Side-chain changes in an antibody Fv modelled against a SnoaL-like domain-containing protein

Target, a SnoaL-like domain-containing protein: MSFRTTSEVVHRFNRAFLERDTSSLAELIAEDCVMEARGPAPDGARYEGLAECLEFCRSLVEDRAGRFEPEAVVVTGERAMVRWRYRFGDGPADSVRGVNLVLVRDGRIVESLGYGKTTGDAPSPAFRARP

Starting Fv: VH: QITLKESGPTLVKPTQTLTLTCTFSGFSLRNVFIFVSWIRQPPGKALEWLASISARIDNLNNPSLKSRLTVTKDTSKNQVVLTMTNMDPVDTATYYCARMRWNFVIGYLLDVWGQGTLVTVSS VL: DIQMTQSPSSLSTSVGDRVTITCRASQGLDIYLAWYQQKPGKAPKLLIYAASLLQSGVASRFSGSGSGTDFTFTISSLQPEDVATYFCQQAESPLATFGQGTKLEIK

Modelled complex:
């Protein structure tokens, strides 16, 4: 048996986002895949099975509100951590960073869990504590 | 280009059921982050959200009107239908459909609105 | 239910003046607040999202700031075409709620 490695799967998956090309996503996702989006709170939206996960990934790739830019991939065995930046404007403050925890088996993604930094602020000069 | 347009009756009698259709283009309800929302505005008054529908959520309704509202969709036709029962003169308003887009940076944003349709409820 | 309190309810000022409108939310929204312009007889138009980000195609004289519960919308130099009603919308919850609106007029 010859399966794609974890690194190959994640690299091809990241390329879909960089190139906005959804054509190869279905072959990278397992039939029993589970994905959890970074939001909304508290747990993020959950998608189960190929059909739901595929529509979720396509929705992310096709969304023009901003762009995901993979920054680093750390692979250990069947697992990968994919660090990314999501840009929604031109300035350095118009972005957020996050990570997906990915599990790959038999050349396909079986789990992907998204986490990200919030757009939270430093306290403003007008901030007032309340009892 | 993203557009939404409301269609349906402009005059409804008290107690009748209002049915409005939102026909949209330039986006798909297959996208899991996209909702179509219904909002109304009585003449000279504030906007009031009525209901939303998405690929995964069929029935997100304003609690104060929940028993009167039904929203259905036809994703292949790019249409959403609002049904509101037992209309009363206080329901006279301009009714809008709008795209609500969820994103973890922007929240639940009403980013594109239809032109609206005035519905008058009178004898 | 997230309540939005907007002030002032109306404002009359001169071309070139700076205009400031505020919204306060009954609970924290982080940055999930949008500002809209509505001209008479027209649908609302999105101006500002995520409290401070300018929608594509919107003039740079419009700006927004704030987070949490207190938010501010500013027109740096009022133009004649800015006569409209302005309102905020909390975008933290899918159960959208709106400020009452601010009717802006030119003296």
């Amino acid at each position: 048996m010859s399966f794609r490695t974890t690194s190959e799967v994640v690299h091809r998956f990241n390329r879909a986002f960089l190139e906005r090309d959804t054509s190869s996503l279905a072959e990278l996702i397992a039939e029993d895949c589970v994905m959890e989006a970074r939001g909304p709170a508290p747990d993020g939206a959950r998608y189960e099975g190929l059909a739901e996960c595929l529509e979720f990934c396509r929705s992310l790739v096709e969304d023009r509100a901003g762009r995901f830019e993979p920054e680093a991939v750390v692979v250990t065995g069947e697992r990968a951590m994919v660090r990314w930046r999501y840009r929604f404007g031109d300035g350095p403050a118009d972005s957020v960073r996050g990570v997906n925890l990915v599990l790959v088996r038999d050349g396909r993604i079986v789990e992907s869990l998204g986490y990200g930094k919030t757009t939270g602020d430093a306290p403003s000069p007008a901030f007032r504590a309340r009892p | 280009q993203i557009t939404l347009k409301e269609s349906g009756p402009t005059l409804v009698k008290p107690t009748q059921t209002l049915t409005l259709t939102c026909t949209f283009s330039g986006f798909s309800l297959r996208n899991v982050f996209i909702f179509v929302s219904w909002i109304r505005q009585p003449p000279g008054k504030a906007l009031e959200w009525l209901a939303s529908i998405s690929a995964r959520i069929d029935n997100l309704n304003n609690p104060s009107l929940k028993s009167r509202l039904t929203v259905t969709k036809d994703t292949s036709k790019n249409q959403v239908v609002l049904t509101m029962t037992n209309m009363d003169p206080v329901d006279t308003a301009t009714y809008y459909c709008a795209r609500m887009r969820w994103n973890f940076v922007i929240g639940y944003l009403l980013d594109v609105w239809g032109q609206g349709t005035l519905v008058t409820v009178s004898s | 239910d997230i309540q939005m309190t907007q002030s002032p309810s109306s404002l009359s000022t001169s071309v070139g003046d700076r205009v400031t409108i505020t919204c306060r939310a009954s609970q924290g929204l982080d940055i999930y607040l949008a500002w809209y312009q509505q001209k008479p007889g027209k649908a609302p138009k999105l101006l500002i999202y995520a409290a401070s980000l300018l929608q594509s195609g919107v003039a740079s004289r419009f700006s927004g700031s704030g987070s949490g519960t207190d938010f501010t919308f500013t027109i740096s130099s009022l133009q004649p075409e800015d006569v409209a009603t302005y309102f905020c919308q909390q975008a933290e919850s899918p159960l959208a709620t709106f400020g009452q609106g601010t009717k802006l007029e030119i003296k």

Binder residues carry the prefix H: (heavy chain) or L: (light chain), and residues without a prefix belong to the target. Numbering runs sequentially along each chain and follows no antibody scheme. All structures and binding effects described here are computed, not measured, and may be in error.

The site includes a helical stretch bearing Glu52, Glu55, Phe56, Ser59, Leu60 and Glu62, and a largely aromatic strand surface formed by Phe68, Trp84, Tyr86 and Val96. Loops contribute Arg38 to Pro40, Asp63, Phe88, Ala93, Asp94 and Thr118 to Asp121. In the starting model, CDR-H1 lies against the helical stretch, while CDR-H2 reaches Glu52 and the strand residues Arg46 and Tyr47. CDR-H3 covers the aromatic surface and Arg38 to Pro40, and the light chain meets Phe88, Thr119 and Asp121. Each variant is made from, and compared with, the parent sequence, meaning the best design up to that point.

Variant 1. H:W102Y replaces a CDR-H3 tryptophan that rests on Gly39 and Pro40. The change is computed to be strongly favorable and enters the parent sequence. H:Tyr102 lies on the same loop residues, and elsewhere H:Asn31 gains a hydrogen bond to Glu62. Glycine and proline offer a shallow surface suited to an aromatic face, and a single ring may fit there more easily than the larger indole. The nearly unchanged contacts do not explain the size of the gain.

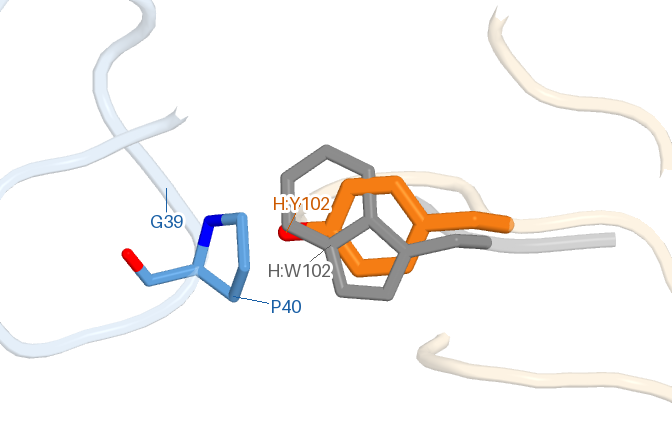
H:W102Y beside Gly39 and Pro40, with the old side chain in gray, the new one in orange and target residues in blue. The close-ups each come from a single predicted structure, whose polar contacts are dashed; only those that persist from model to model count as bonds in the text.

Variant 2. H:V105A shortens a CDR-H3 side chain that, in the parent sequence, touches Tyr86, Phe88, Val96 and Thr119. The modelled interface improves, and the change is carried forward. H:Ala105 keeps only Tyr86 and Phe88, its neighbor H:Ile106 comes into contact with Phe88, and L:Asp30 loses a hydrogen bond to the Gly120 backbone. Space is probably tight here, so that a lone methyl group lets the loop settle better against the aromatic rings.

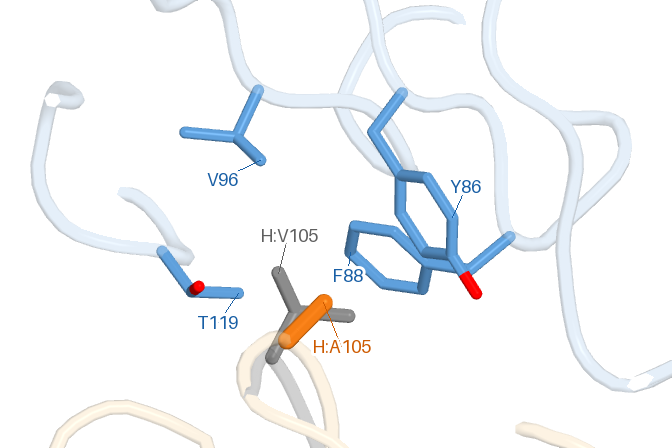
H:V105A among Tyr86, Phe88, Val96 and Thr119.

Variant 3. H:A105S adds a hydroxyl to the alanine lying against Tyr86 and Phe88. This is predicted to be very harmful, and alanine stays. The serine retains those contacts and forms a hydrogen bond to Arg38, but the binder shifts on the target. H:Tyr102 leaves Gly39, H:Phe104 leaves Trp84, and the bond from H:Asn31 to Glu62 disappears. Satisfying a polar group in this apolar spot may draw the loop out of place, at a cost greater than the new bond repays.

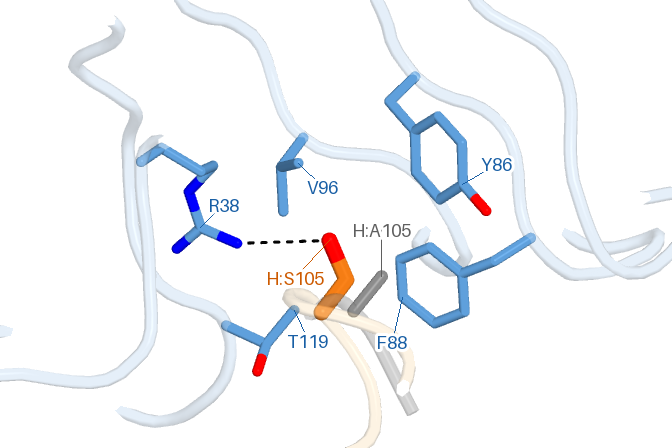
H:A105S with Arg38, Tyr86, Phe88, Val96 and Thr119.

Variant 4. H:F33I alters the CDR-H1 phenylalanine that spans Phe56, Ser59 and Leu60 on the helix. The variant is far inferior by the score and is set aside. Isoleucine reaches only Ser59. Its neighbors also lose contacts, H:Asn31 with Ser59 and Glu62 and H:Val32 with Glu55. The long, flat ring appears to seat this whole part of CDR-H1, which a shorter, branched side chain fails to do despite being hydrophobic.

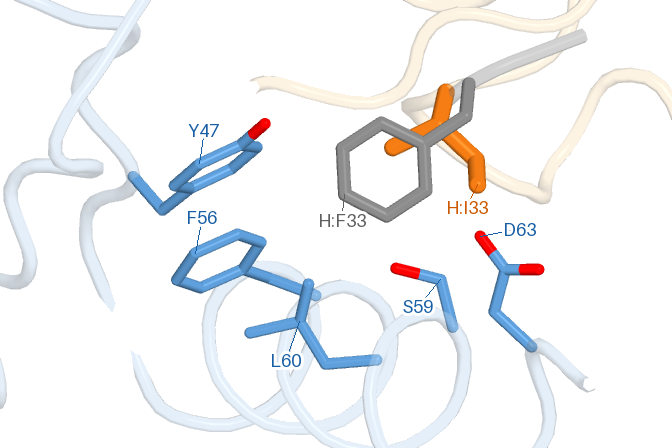
H:F33I near Tyr47, Phe56, Ser59, Leu60 and Asp63.

Variant 5. H:V32Q/H:F104I changes CDR-H1 and CDR-H3 together. H:Val32 contacts Tyr47, Glu55 and Phe56 and bonds to Ser59 through its backbone, while H:Phe104 sits among Arg38, Phe68, Trp84, Tyr86 and Val96. The pair is computed to be strongly unfavorable and is not kept. The binder can no longer be placed reliably, so no new contacts can be assigned. A polar amide against aromatic residues and the loss of a ring from the strand surface are both plausible causes, and their effects cannot be separated.

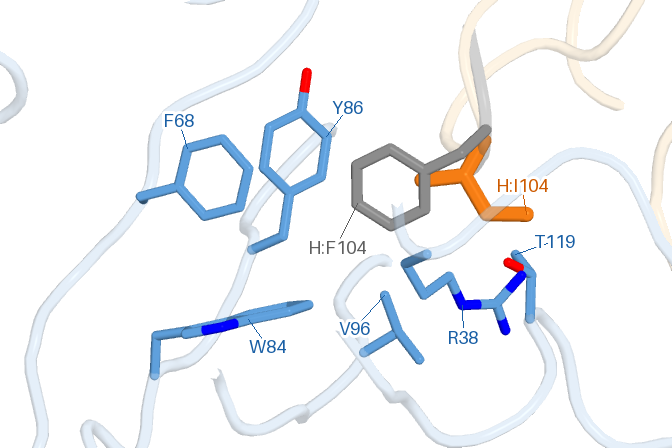
H:F104I, overlaid on the parent pose, with Arg38, Phe68, Trp84, Tyr86 and Val96.

Variant 6. H:S54G removes the side chain of a CDR-H2 serine that has no persistent contact with the target. The change is predicted to be harmless but brings no clear gain, so the parent sequence stands. Glycine likewise finds no lasting partner. The position probably lies too far from the target to matter, and the loop seems to tolerate the added flexibility.

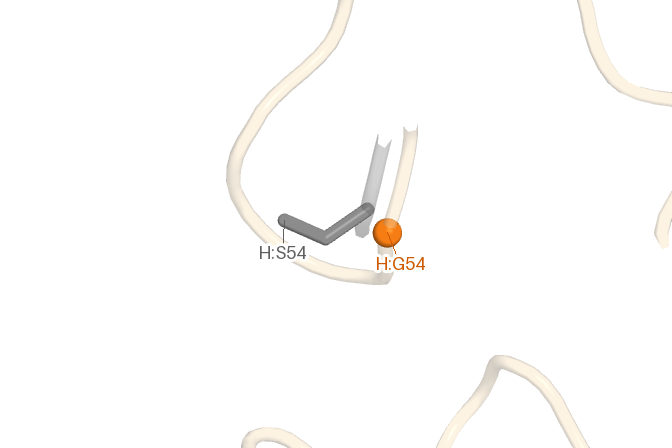
H:S54G, with no target residue near enough to be drawn.

Variant 7. H:I106L moves the branch point of the CDR-H3 side chain that leans on Phe88. The variant is about equal by the score, and isoleucine is retained. Leucine still meets Phe88, although L:Ile31 loses its own contact with that ring. Either isomer apparently supplies enough apolar surface here.

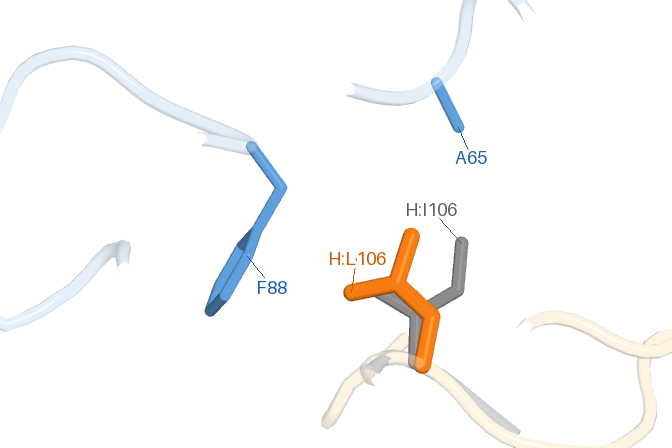
H:I106L next to Ala65 and Phe88.

Variant 8. L:I31W enlarges a CDR-L1 residue that touches Phe88, Thr119 and Gly120. The change is expected to hurt and is dropped. Tryptophan keeps Phe88 and Thr119 and trades Gly120 for Val96, while L:Asp30 gains a hydrogen bond to Thr119. In the heavy chain, however, H:Tyr102 comes off Gly39 and Pro40, and H:Asn31 loses Glu62. The bulky indole may make its local contacts at the expense of the heavy chain's fit.

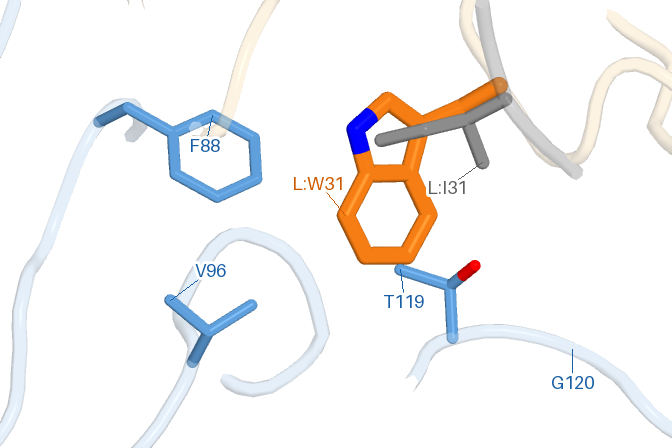
L:I31W with Phe88, Val96, Thr119 and Gly120.

Variant 9. H:V32Y/H:Y102V places a ring where valine meets Tyr47, Glu55 and Phe56, and removes the ring lying on Gly39 and Pro40. The modelled interface deteriorates, and neither change is adopted. H:Tyr32 preserves the valine's contacts and adds Glu52, and H:Arg30 forms salt bridges with Glu55 and Glu62. H:Val102 has no stable contact with the target. Uncovering Gly39 and Pro40 may outweigh the additions along the helix, although this variant isolates neither change.

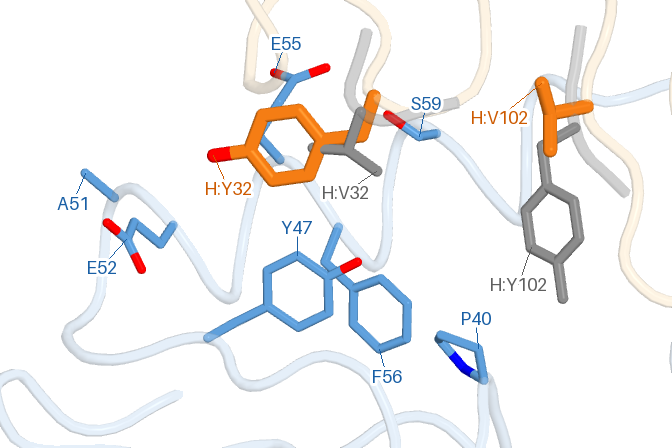
H:V32Y/H:Y102V with Pro40, Tyr47, Glu52, Glu55, Phe56 and Ser59.

Variant 10. H:N103H replaces the CDR-H3 asparagine that forms hydrogen bonds with Asp63 and Tyr86. It is expected to hurt considerably, and asparagine remains. Histidine keeps the bond to Asp63 but not the one to Tyr86, and H:Asn31 parts from Glu62. The compact amide, which can both donate and accept hydrogen bonds, probably bridges its partners in a geometry that the larger imidazole cannot match.

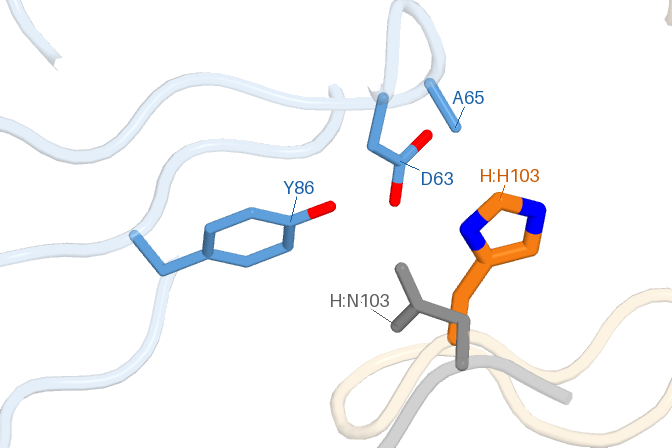
H:N103H beside Asp63, Ala65 and Tyr86.

Variant 11. H:Y102L exchanges the ring on Gly39 and Pro40 for an aliphatic side chain. The change is computed to be unfavorable, so tyrosine is kept. Leucine leaves both residues and only grazes Asp63. H:Phe104 gains a backbone hydrogen bond to Arg38 but loses Val96, and L:Asp30 bonds to Thr119 and the Gly120 backbone. Together with variants 1 and 9, this suggests that the patch suits a flat ring of moderate size, whose loss the extra hydrogen bonds do not offset.

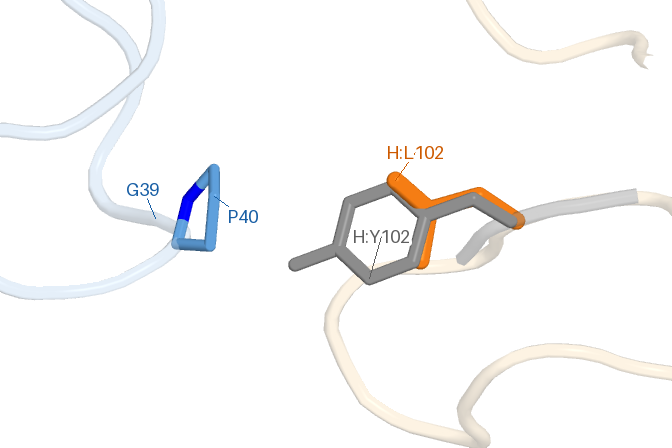
H:Y102L with Gly39 and Pro40.

Variant 12. H:R56I replaces a CDR-H2 arginine that lies along Tyr47, bonds to the Arg46 backbone and forms a salt bridge with Glu52. The variant is inferior by the score, and the parent sequence is unchanged. Isoleucine retains only the Tyr47 contact. Nearby, H:Arg30 gains a salt bridge to Glu55 and H:Asn31 loses its bond to Glu62. The likely cost is the missing guanidinium group, since a hydrocarbon can replace arginine's packing but not its charge or hydrogen bonding.

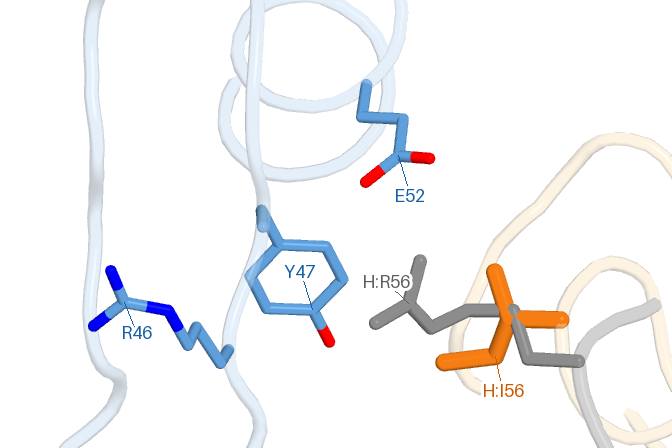
H:R56I near Arg46, Tyr47 and Glu52.

Variant 13. H:A105I puts a larger, branched side chain in place of the methyl group against Tyr86 and Phe88. The modelled interface deteriorates sharply, and alanine again stays. Isoleucine extends to Val96 as well, and H:Tyr108 picks up Pro40, but H:Ile106 and L:Ile31 both lose Phe88. The order of alanine, then valine, then isoleucine is consistent with a cramped position where added bulk displaces neighboring residues.

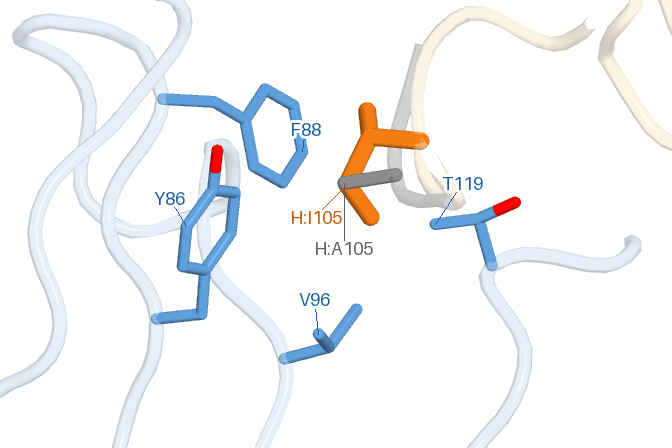
H:A105I among Tyr86, Phe88, Val96 and Thr119.

Variant 14. H:F104K/L:D30N substitutes lysine for the ring surrounded by Arg38, Phe68, Trp84, Tyr86 and Val96, and neutralizes a CDR-L1 aspartate that only brushes Thr119. The combination is predicted to be very harmful and is discarded. The modelled binding position is too uncertain for contacts to be read. A positive charge in a largely apolar recess beside Arg38 is the more plausible cause, although this pair alone cannot establish that.

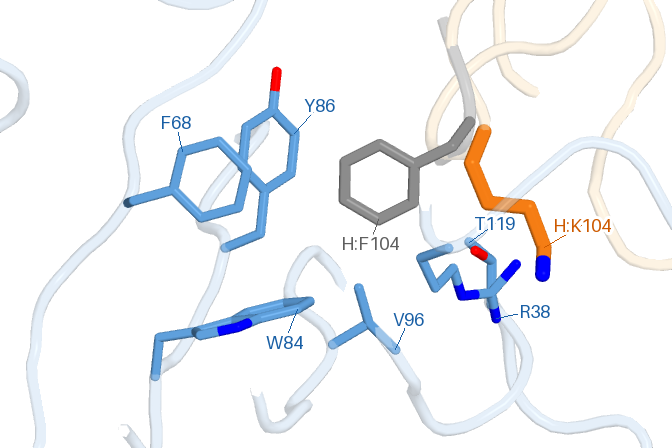
H:F104K, overlaid on the parent pose, with Arg38, Phe68, Trp84, Tyr86 and Val96.

Variant 15. L:Y32L/L:S52R changes a CDR-L1 tyrosine in marginal contact with Thr119 and a CDR-L2 serine with no regular partner on the target. The pair is expected to help, and both changes join the parent sequence. L:Leu32 makes no sustained contact, whereas L:Arg52 forms a salt bridge with Asp94 and a hydrogen bond to the Ala93 backbone. The long, positive side chain plausibly helps by reaching an acidic loop beyond the range of serine, but a contribution from L:Y32L cannot be excluded.

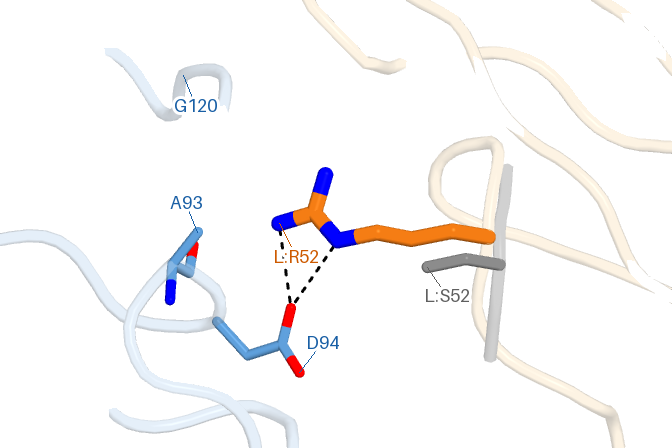
L:S52R with Ala93, Asp94 and Gly120.

Variant 16. L:D30N, now made alone, alters an aspartate that in the current parent sequence rests against Thr119 and bonds to its side chain and backbone. The change is computed to be neutral and is not carried forward. Asparagine loses the packing but keeps the hydrogen bonds, so the negative charge appears dispensable. This also points to H:F104K as the damaging change in variant 14, although the parent sequences differ.

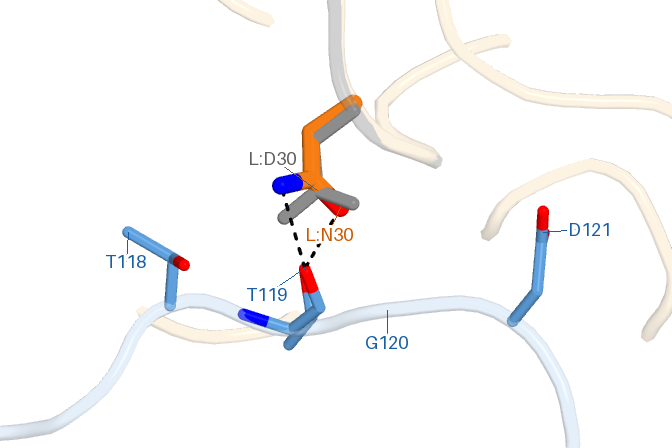
L:D30N beside Thr118, Thr119, Gly120 and Asp121.

The best design overall is variant 15, which carries H:W102Y/H:V105A/L:Y32L/L:S52R. It is far superior to the starting Fv by the score, and its interface is predicted with confidence.

Final Fv: VH: QITLKESGPTLVKPTQTLTLTCTFSGFSLRNVFIFVSWIRQPPGKALEWLASISARIDNLNNPSLKSRLTVTKDTSKNQVVLTMTNMDPVDTATYYCARMRYNFAIGYLLDVWGQGTLVTVSS VL: DIQMTQSPSSLSTSVGDRVTITCRASQGLDILLAWYQQKPGKAPKLLIYAARLLQSGVASRFSGSGSGTDFTFTISSLQPEDVATYFCQQAESPLATFGQGTKLEIK

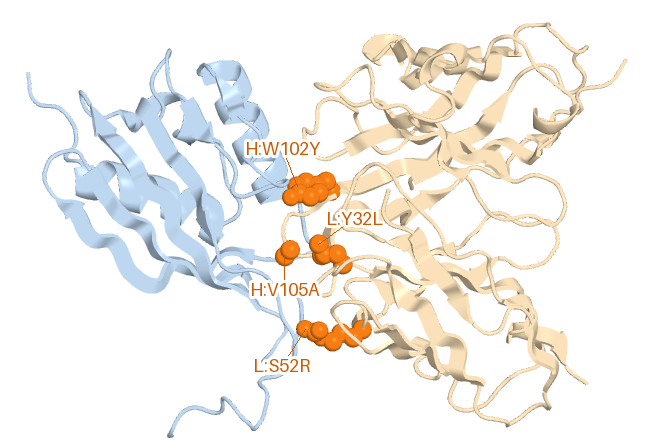
The whole final complex, with the target in pale blue, the binder in pale orange and the side chains that differ from the start as orange spheres.

Against this target, the predictions favor a closely fitted CDR-H3. It has tyrosine at H:102 over Gly39 and Pro40, asparagine at H:103 between Asp63 and Tyr86, and a small apolar alanine at H:105 against Tyr86 and Phe88. Phenylalanine at H:104 appears central on the aromatic strand surface, although it is changed only in paired variants. At H:106, either isoleucine or leucine serves against Phe88.

Around this core, the predictions favor phenylalanine at H:33 on the helix, next to the packing of H:Val32, and arginines facing acidic residues: H:56 toward Glu52 and, less certainly, L:52 toward Asp94. L:30 can be aspartate or asparagine for bonding to Thr119, and H:54 tolerates glycine. The models argue against bulk or a hydroxyl at H:105, tryptophan at L:31, histidine at H:103, aliphatic replacements at H:33, H:56 and H:102, and probably lysine at H:104. Several inferior variants gain contacts, so a new interaction is expected to help mainly when the rest of the interface stays seated.